# A minibinder against a Paenibacillus PilZ domain

The surface this binder covered was a patch of strand and neighbouring loops on a PilZ domain-containing protein from Paenibacillus, where hydrophobic side chains lay among polar ones. The binder, 70 residues long, met it with its first helix, part of its third and its C-terminal end. Every structure and binding effect described here was a computational prediction, not a measurement.

Target sequence (possibly one domain of the protein): MNLRKEPFRYLFTEPHPCLLELTEFNGTPVSSKPAEAVLINLSKGGCKIVSGLNLHADTNQVVVKLHLPLTETPILCPATIQWQRAQDSTRFEYGLQFQLPPSEKERILVDLRTLAAERKIVVE

Starting binder: DEDEEELKKALKALESLIEIFEQMGVPPDAIRDIKKKVKIVIDNPESDSETVEKFLSLIKALVEFLADSQ

The two are predicted to dock like this:
Amino acid sequence: MNLRKEPFRYLFTEPHPCLLELTEFNGTPVSSKPAEAVLINLSKGGCKIVSGLNLHADTNQVVVKLHLPLTETPILCPATIQWQRAQDSTRFEYGLQFQLPPSEKERILVDLRTLAAERKIVVE
Amino acid sequence: DEDEEELKKALKALESLIEIFEQMGVPPDAIRDIKKKVKIVIDNPESDSETVEKFLSLIKALVEFLADSQ
Repeated sequence: MNLRKEPFRYLFTEPHPCLLELTEFNGTPVSSKPAEAVLINLSKGGCKIVSGLNLHADTNQVVVKLHLPLTETPILCPATIQWQRAQDSTRFEYGLQFQLPPSEKERILVDLRTLAAERKIVVE
Repeated sequence: DEDEEELKKALKALESLIEIFEQMGVPPDAIRDIKKKVKIVIDNPESDSETVEKFLSLIKALVEFLADSQ
């Protein structure tokens, strides 16, 4: 029996809205209002989202603050964009790596168990 | 030279940042004003150190202006 790789990734069964804020661009602190995105999958250490924004992360270092509404209280999650992939001219996929202390990663795991119990996520 | 290539790289990064804020809904008038200021700096080069200093000051002013325009 093959063991699953760590970390497990969980796919949302329906589109799951989230928000992102730009917080750093090429090492320079910046600030933006929250923008809408869609959470595609999630693990304790990162996620994939889709956004209508071209953040130019293929050629720039981009840091965001992700609002993760996994339960009623969103988790505010600093994250670095690891890669960018255009789906078309108006939709962009982003792989994010969370920059969270262990205690906040534990909050993500607790919320994932709640979402699984509610059948809102499945193992990918 | 190396200084000229660093400036070109920084300009491309600034253009990308302007595009990001434009996508986020910063008013067109604010975007046009910032693009005009950037073009003036590009079109009027001075000594390498003075040009870089102007560009860094422009980046800071742009970031503050665009954040406030959200």

A script chose the substitutions, and each round was built on the current lead and compared with it. The starting design was the first lead.

## The face along the target's F25 and S32

Round 1 combined L17I, F21L and Q70L. The binder's L17 had rested against the target's F25, and its F21 against S32. Its Q70 had touched the target's S32 and K33 and hydrogen-bonded to K33. Taken together, the substitutions appeared to disfavor binding heavily in the prediction.

The binder's I17 still reached the target's F25, as S16 and I59 now did too. But L21 had no stable partner, L70 touched K33 without hydrogen bonding, and the binder's M24 lost the target's L53. The new contacts around F25 probably could not offset those losses.

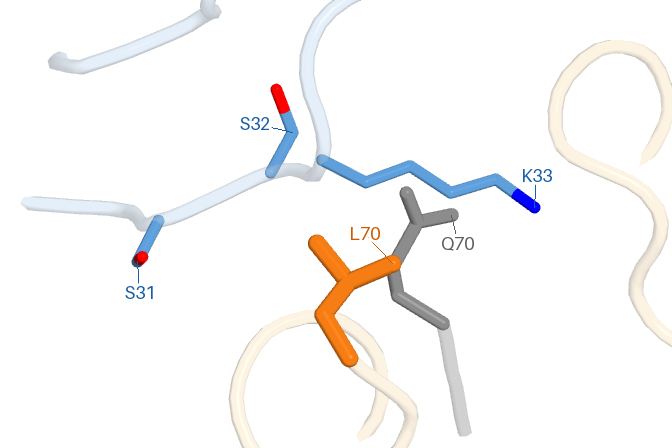
Q70L beside the target's S31, S32 and K33, with the old side chain gray, the new one orange and target residues blue. Here and below, any dashes link polar atoms that lie close in one sampled model; only those that persist from model to model count as bonds in the text.

Round 2 tried A13G, L17Y and I20V. The binder's A13 had only grazed the target's F25, N26 and N60, while L17 met F25 and I20 lay against F25, L55 and H56. In this variant, the predicted bond with the target was far weaker than in the current lead.

No reliable bound arrangement emerged, so there were no new contacts to read. Tyrosine adds bulk and valine removes a carbon, and either might have spoiled the fit around the target's F25.

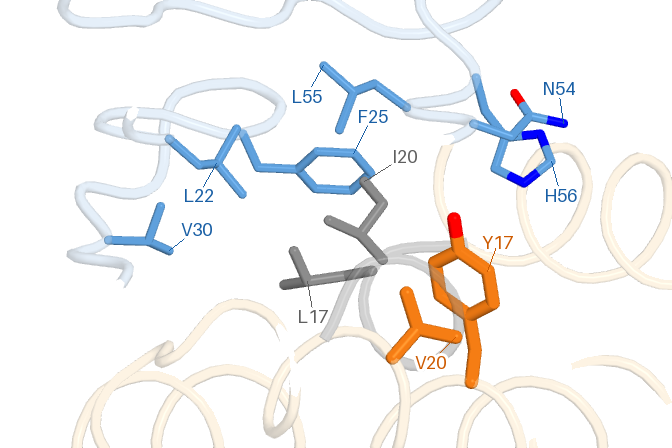
I20V and L17Y with the target's L22, F25, L55 and H56.

## The target's L53 and the loops around it

Round 3 brought S16L, Q23L and Q70W. The binder's S16 had touched the target's H56, Q23 had lain along L53 and N54 with a hydrogen bond to the N54 backbone, and Q70 had bonded to K33. By prediction, this variant might well bind far less tightly than the current lead.

Its placement was uncertain. All three changes traded polar side chains for hydrophobic ones, and leucine could not supply the side-chain hydrogen bond of Q23, a plausible part of the cost.

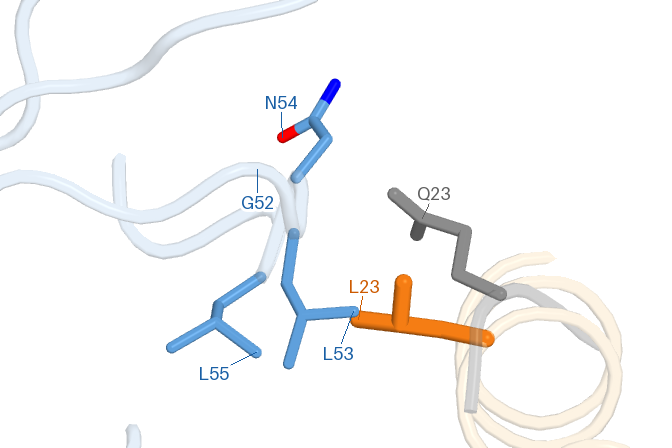
Q23L near the target's G52, L53, N54 and L55, with the two designs superimposed.

Round 4 paired L17I with M24W. The binder's L17 had met the target's F25, and M24 had lain against S32 and L53. The sequence containing them was predicted to bind much more loosely.

The model could not settle on a complex. Methionine bends to fit its surroundings, whereas tryptophan's rigid rings may have been too large. L17I had also appeared in round 1, however, and remained a suspect.

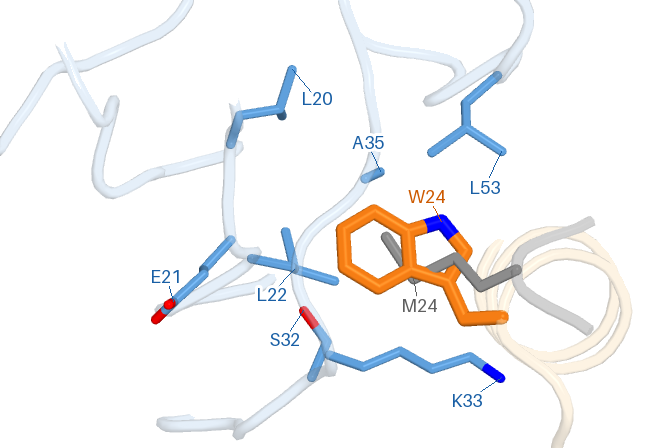
M24W among the target's L22, S32, K33 and L53.

Round 5 made F21L and M24S, changing both helix 1 residues that had touched the target's S32, with M24 also reaching L53. In this model, the pair appeared to leave the binder far worse at binding.

The variant found no convincing position. Both side chains had shrunk, which may have left too little surface to cover this part of the target.

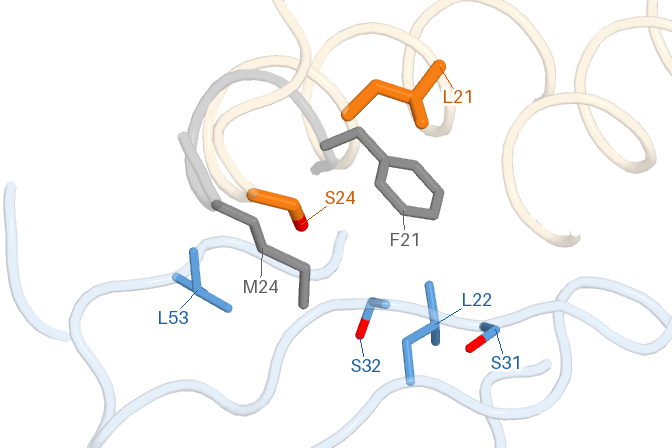
M24S and F21L facing the target's L22, S31, S32 and L53.

Round 6 introduced A13T, M24F and A67K. The binder's A13 had skimmed the target's F25, N26 and N60, M24 had met S32 and L53, and A67, on helix 3, had sat against S31. Together, they appeared to disfavor predicted binding strongly.

The docking was again unreliable. Phenylalanine kept position 24 hydrophobic but changed its shape, and both alanines grew larger, so crowding was possible at any of these sites.

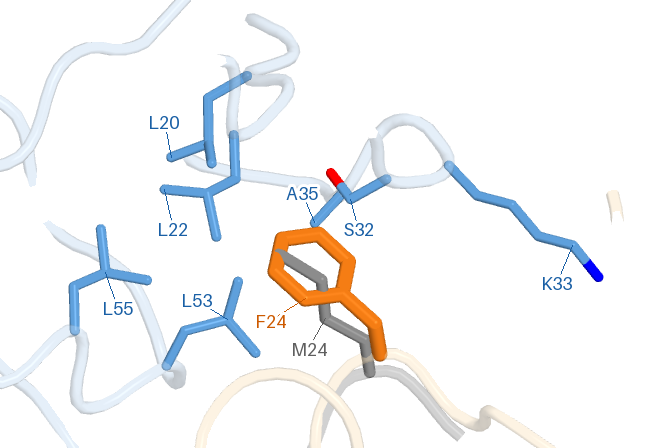
M24F near the target's L22, S32, K33 and L53.

## The rim at the target's H56

Round 7 tested A13G, S16D and Q70N. The binder's A13 had lain at the fringe of the target's F25, N26 and N60, S16 had touched H56, and Q70 had met S32 and bonded to K33. In this variant, the computed bond was about as strong as in the current lead, which stayed in place.

The binder's G13 remained marginal, while D16 kept the target's H56 and added a hydrogen bond to N60. N70 touched K33 but lost the hydrogen bonds and the S32 contact, and the binder's F21 picked up the target's L22. Gains and losses may have cancelled. Since A13G was tolerated here, L17Y and I20V became the likelier causes of the drop in round 2.

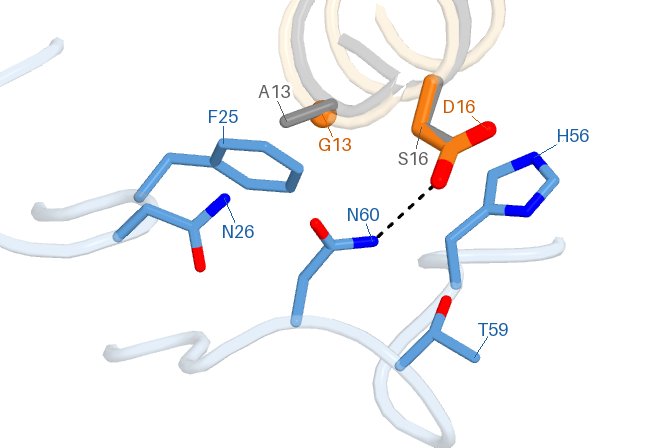
S16D and A13G beside the target's F25, N26, H56 and N60.

Round 8 combined E19F and F21M. The binder's E19 had hydrogen-bonded to the target's H56, and F21 had leaned on S32. The prediction suggested that this variant might well bind far less tightly than the current lead.

No dependable complex was found. Phenylalanine cannot replace a carboxylate as a hydrogen-bond partner for histidine, and position 21 had lost its ring, so either change could have mattered.

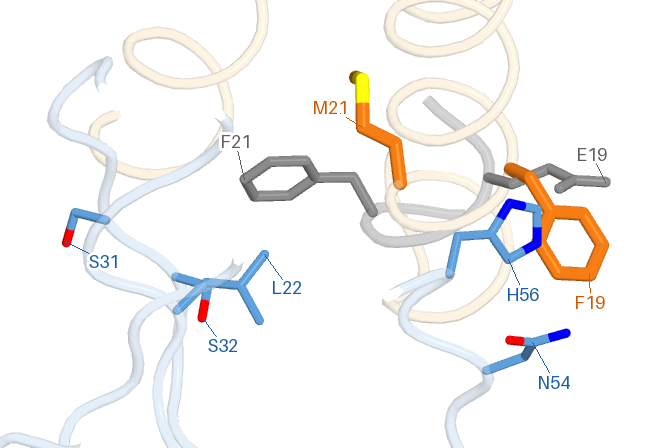
E19F and F21M with the target's L22, S32, N54 and H56.

## The middle of helix 1 and the face of helix 3

Round 9 made L17P and I20V. Both original binder residues had contacted the target's F25, and I20 also reached L55 and H56. The sequence containing this pair bound much more loosely in the prediction.

Where it would sit was unclear. Proline lacks the backbone NH that a helix relies on and may have distorted helix 1, while valine offered a shorter reach.

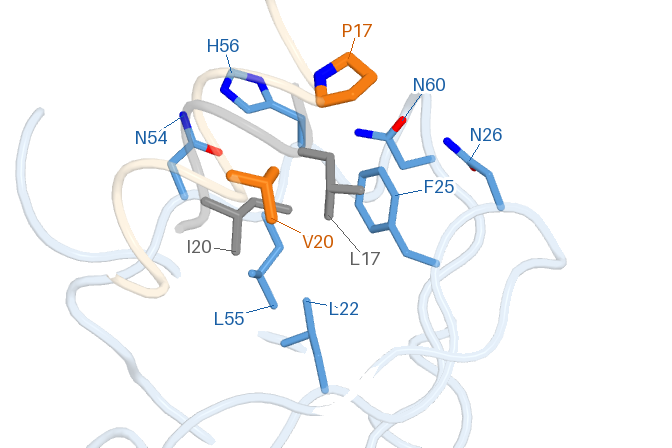
I20V and L17P near the target's L22, F25, L55 and H56.

Round 10 tried M24K and Q70M. The binder's M24 had covered the target's S32 and L53, and Q70 had touched S32 and bonded to K33. In this model, they appeared to leave the binder much worse at binding.

The binding geometry was unresolved. Lysine would bring a charge to a partly hydrophobic site near the target's own K33, and methionine would give up glutamine's amide. Every replacement of M24 had now accompanied a large predicted loss, suggesting a need for both its shape and its nonpolar character, though none was tested alone.

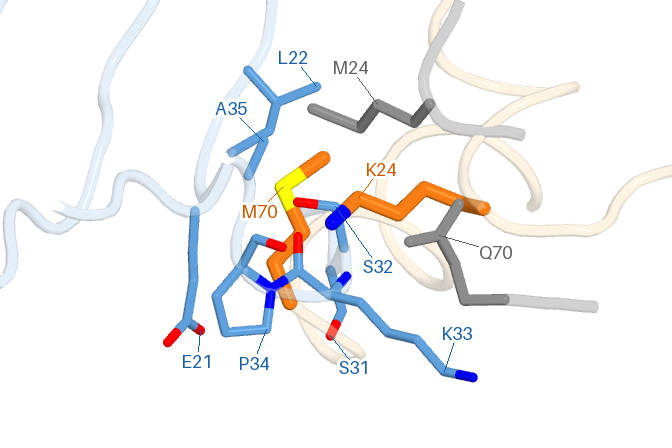
M24K and Q70M around the target's L22, S32 and K33, with the two designs superimposed.

Round 11 brought I20W and V63W. The binder's I20 had nestled against the target's F25, L55 and H56, and V63, on helix 3, had touched V30. As a pair, they appeared to disfavor binding sharply in the calculation.

The model could not place this variant with confidence. Tryptophans where compact side chains already reached the target may have held the surfaces apart.

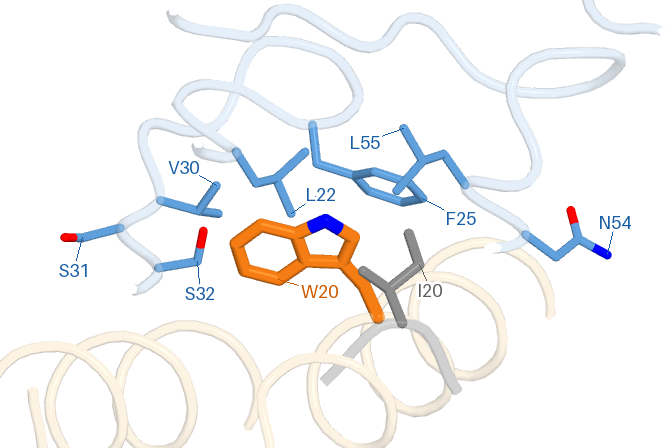
I20W among the target's L22, F25, V30 and L55, with the two designs superimposed.

Round 12 combined I20F, Q23D and A67K. The binder's I20 had met the target's F25, L55 and H56, Q23 had bonded to the N54 backbone, and A67 had touched S31. In this variant, the modelled bond was far weaker than in the current lead.

No trustworthy arrangement appeared. Aspartate is shorter than glutamine and normally cannot donate a hydrogen bond. Both smaller and larger residues had now fared poorly at position 20, hinting at a close fit for isoleucine, although other changes always came along.

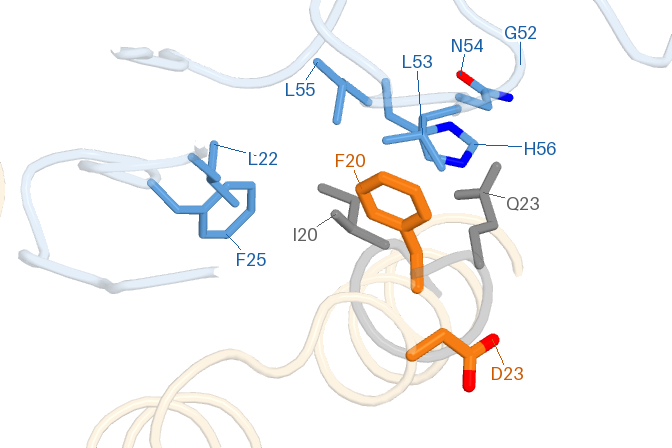
I20F and Q23D beside the target's F25, L53, N54, L55 and H56.

Round 13 introduced A13T, L17K and E19R. The binder's A13 had brushed the target's F25, N26 and N60, L17 had rested on F25, and E19 had bonded to H56. By prediction, this variant might well bind much less tightly than the current lead.

Its position stayed in doubt. Lysine put a charge where leucine had covered an aromatic ring, and arginine reversed the charge facing the target's histidine. Either could have been costly.

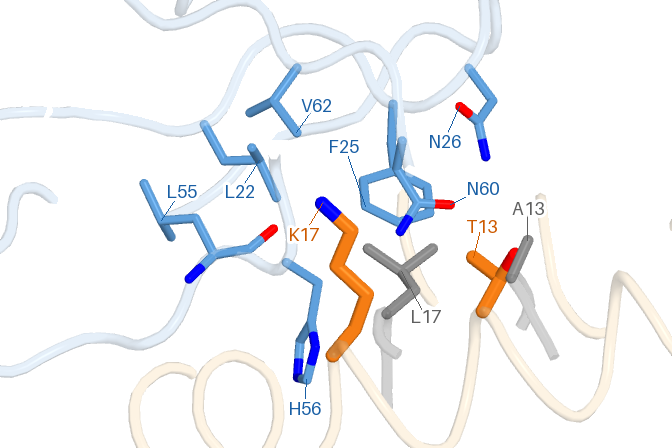
L17K and A13T near the target's F25, N26 and N60, with the two designs superimposed.

## The edges at the target's N60 and K33

Round 14 made S16Q, V26Y and Q70N. The binder's S16 had touched the target's H56, and Q70 had met S32 and K33. V26, in the loop after helix 1, had no lasting target contact. The sequence containing these changes was predicted to bind more tightly, and it became the current lead.

The binder's Q16 kept the target's H56 and hydrogen-bonded to N60. Y26 lay against K33 and bonded to its backbone, while N70 touched S32 and bonded to S31. The binder's F21 gained the target's L22, and V63 lost V30.

Round 7 had also featured N70 and a bond to the target's N60, without a predicted gain. That made Y26 an appealing explanation, since its ring could lie along the lysine's hydrocarbon stem while its hydroxyl reached the backbone. No variant isolated it, however.

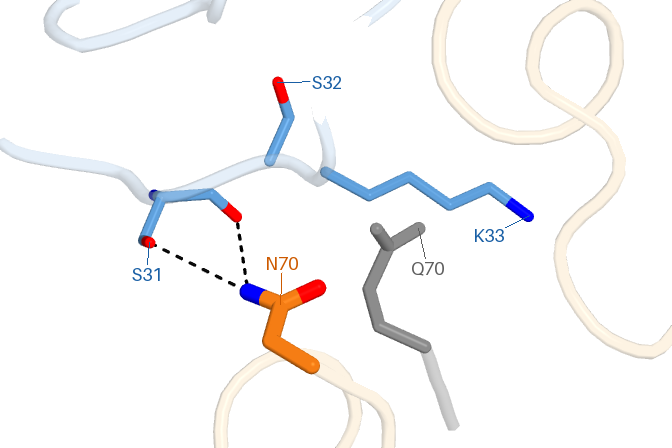
Q70N beside the target's S31, S32 and K33, with the two designs superimposed.

## The start of helix 1 and the body of helix 2

Round 15 added A13G, R32D and V38T to that lead. The binder's A13 had only skirted the target's F25, N26 and N60, and its R32 and V38, on helix 2, had no persistent contact. In this model, the trio appeared to leave the binder better at binding, and all three were carried forward.

The binder's G13 stayed peripheral, and D32 and T38 did not engage the target. The contacts did not explain the gain.

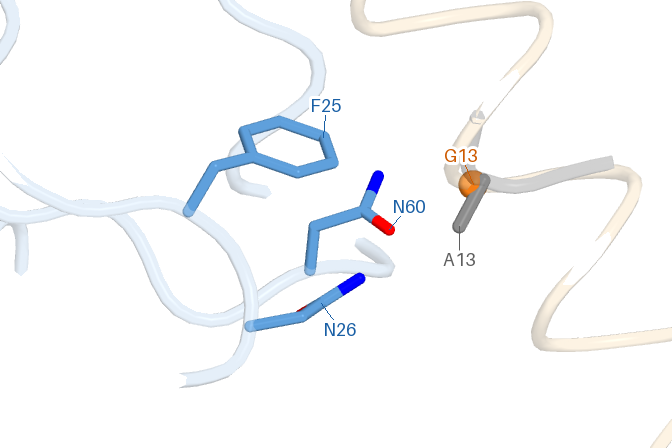
A13G near the target's F25, N26 and N60.

Round 16 added K12R and I31L. Neither the binder's K12, on helix 1, nor its I31, on helix 2, had held a target contact. Taken together, they appeared to favor predicted binding, and this variant became the current lead.

Neither new side chain engaged the target. The binder's I20 nevertheless gained the target's L22, while N70 lost its contact with S32 and one of its hydrogen bonds to S31, keeping the one to the backbone. A small shift in how helix 1 sat might have been responsible.

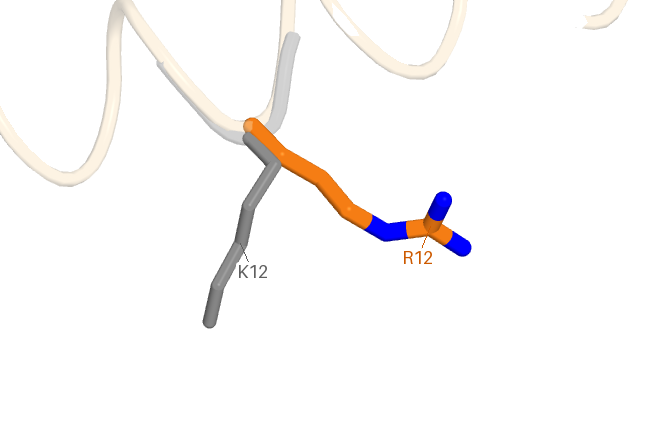
K12R on the binder, with no target residue close enough to be drawn.

## The whole interface

The best design overall came from round 16 and carried K12R, A13G, S16Q, V26Y, I31L, R32D, V38T and Q70N. It was predicted to bind far better than the start, with a confidently modelled interface.

Final binder: DEDEEELKKALRGLEQLIEIFEQMGYPPDALDDIKKKTKIVIDNPESDSETVEKFLSLIKALVEFLADSN

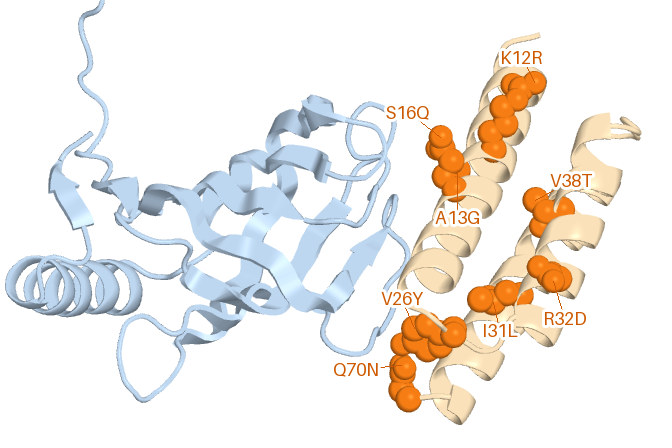
The final complex, with the target pale blue, the binder pale orange and the side chains that differ from the start as orange spheres.

The predictions favored keeping a hydrophobic stripe on the binder's helix 1. It needed a leucine at 17 against the target's F25, a compact isoleucine at 20 among L22, F25, L55 and H56, an aromatic ring at 21 against L22, V30 and S32, and a flexible methionine at 24 against S32 and L53. Because substitutions always came in groups, each of these preferences was an inference.

Around that stripe, the predictions favored hydrogen-bonding side chains. The binder's Q16 bonded to the target's H56 and N60, and E19 to H56. The binder's Q23, Y26 and N70 bonded to the target's backbone at N54, K33 and S31 respectively.

The predictions argued against resizing the stripe's side chains, putting charge or proline into it, and making its polar border hydrophobic. They favored leaving that centre intact while exploring the rim and the positions outside direct contact.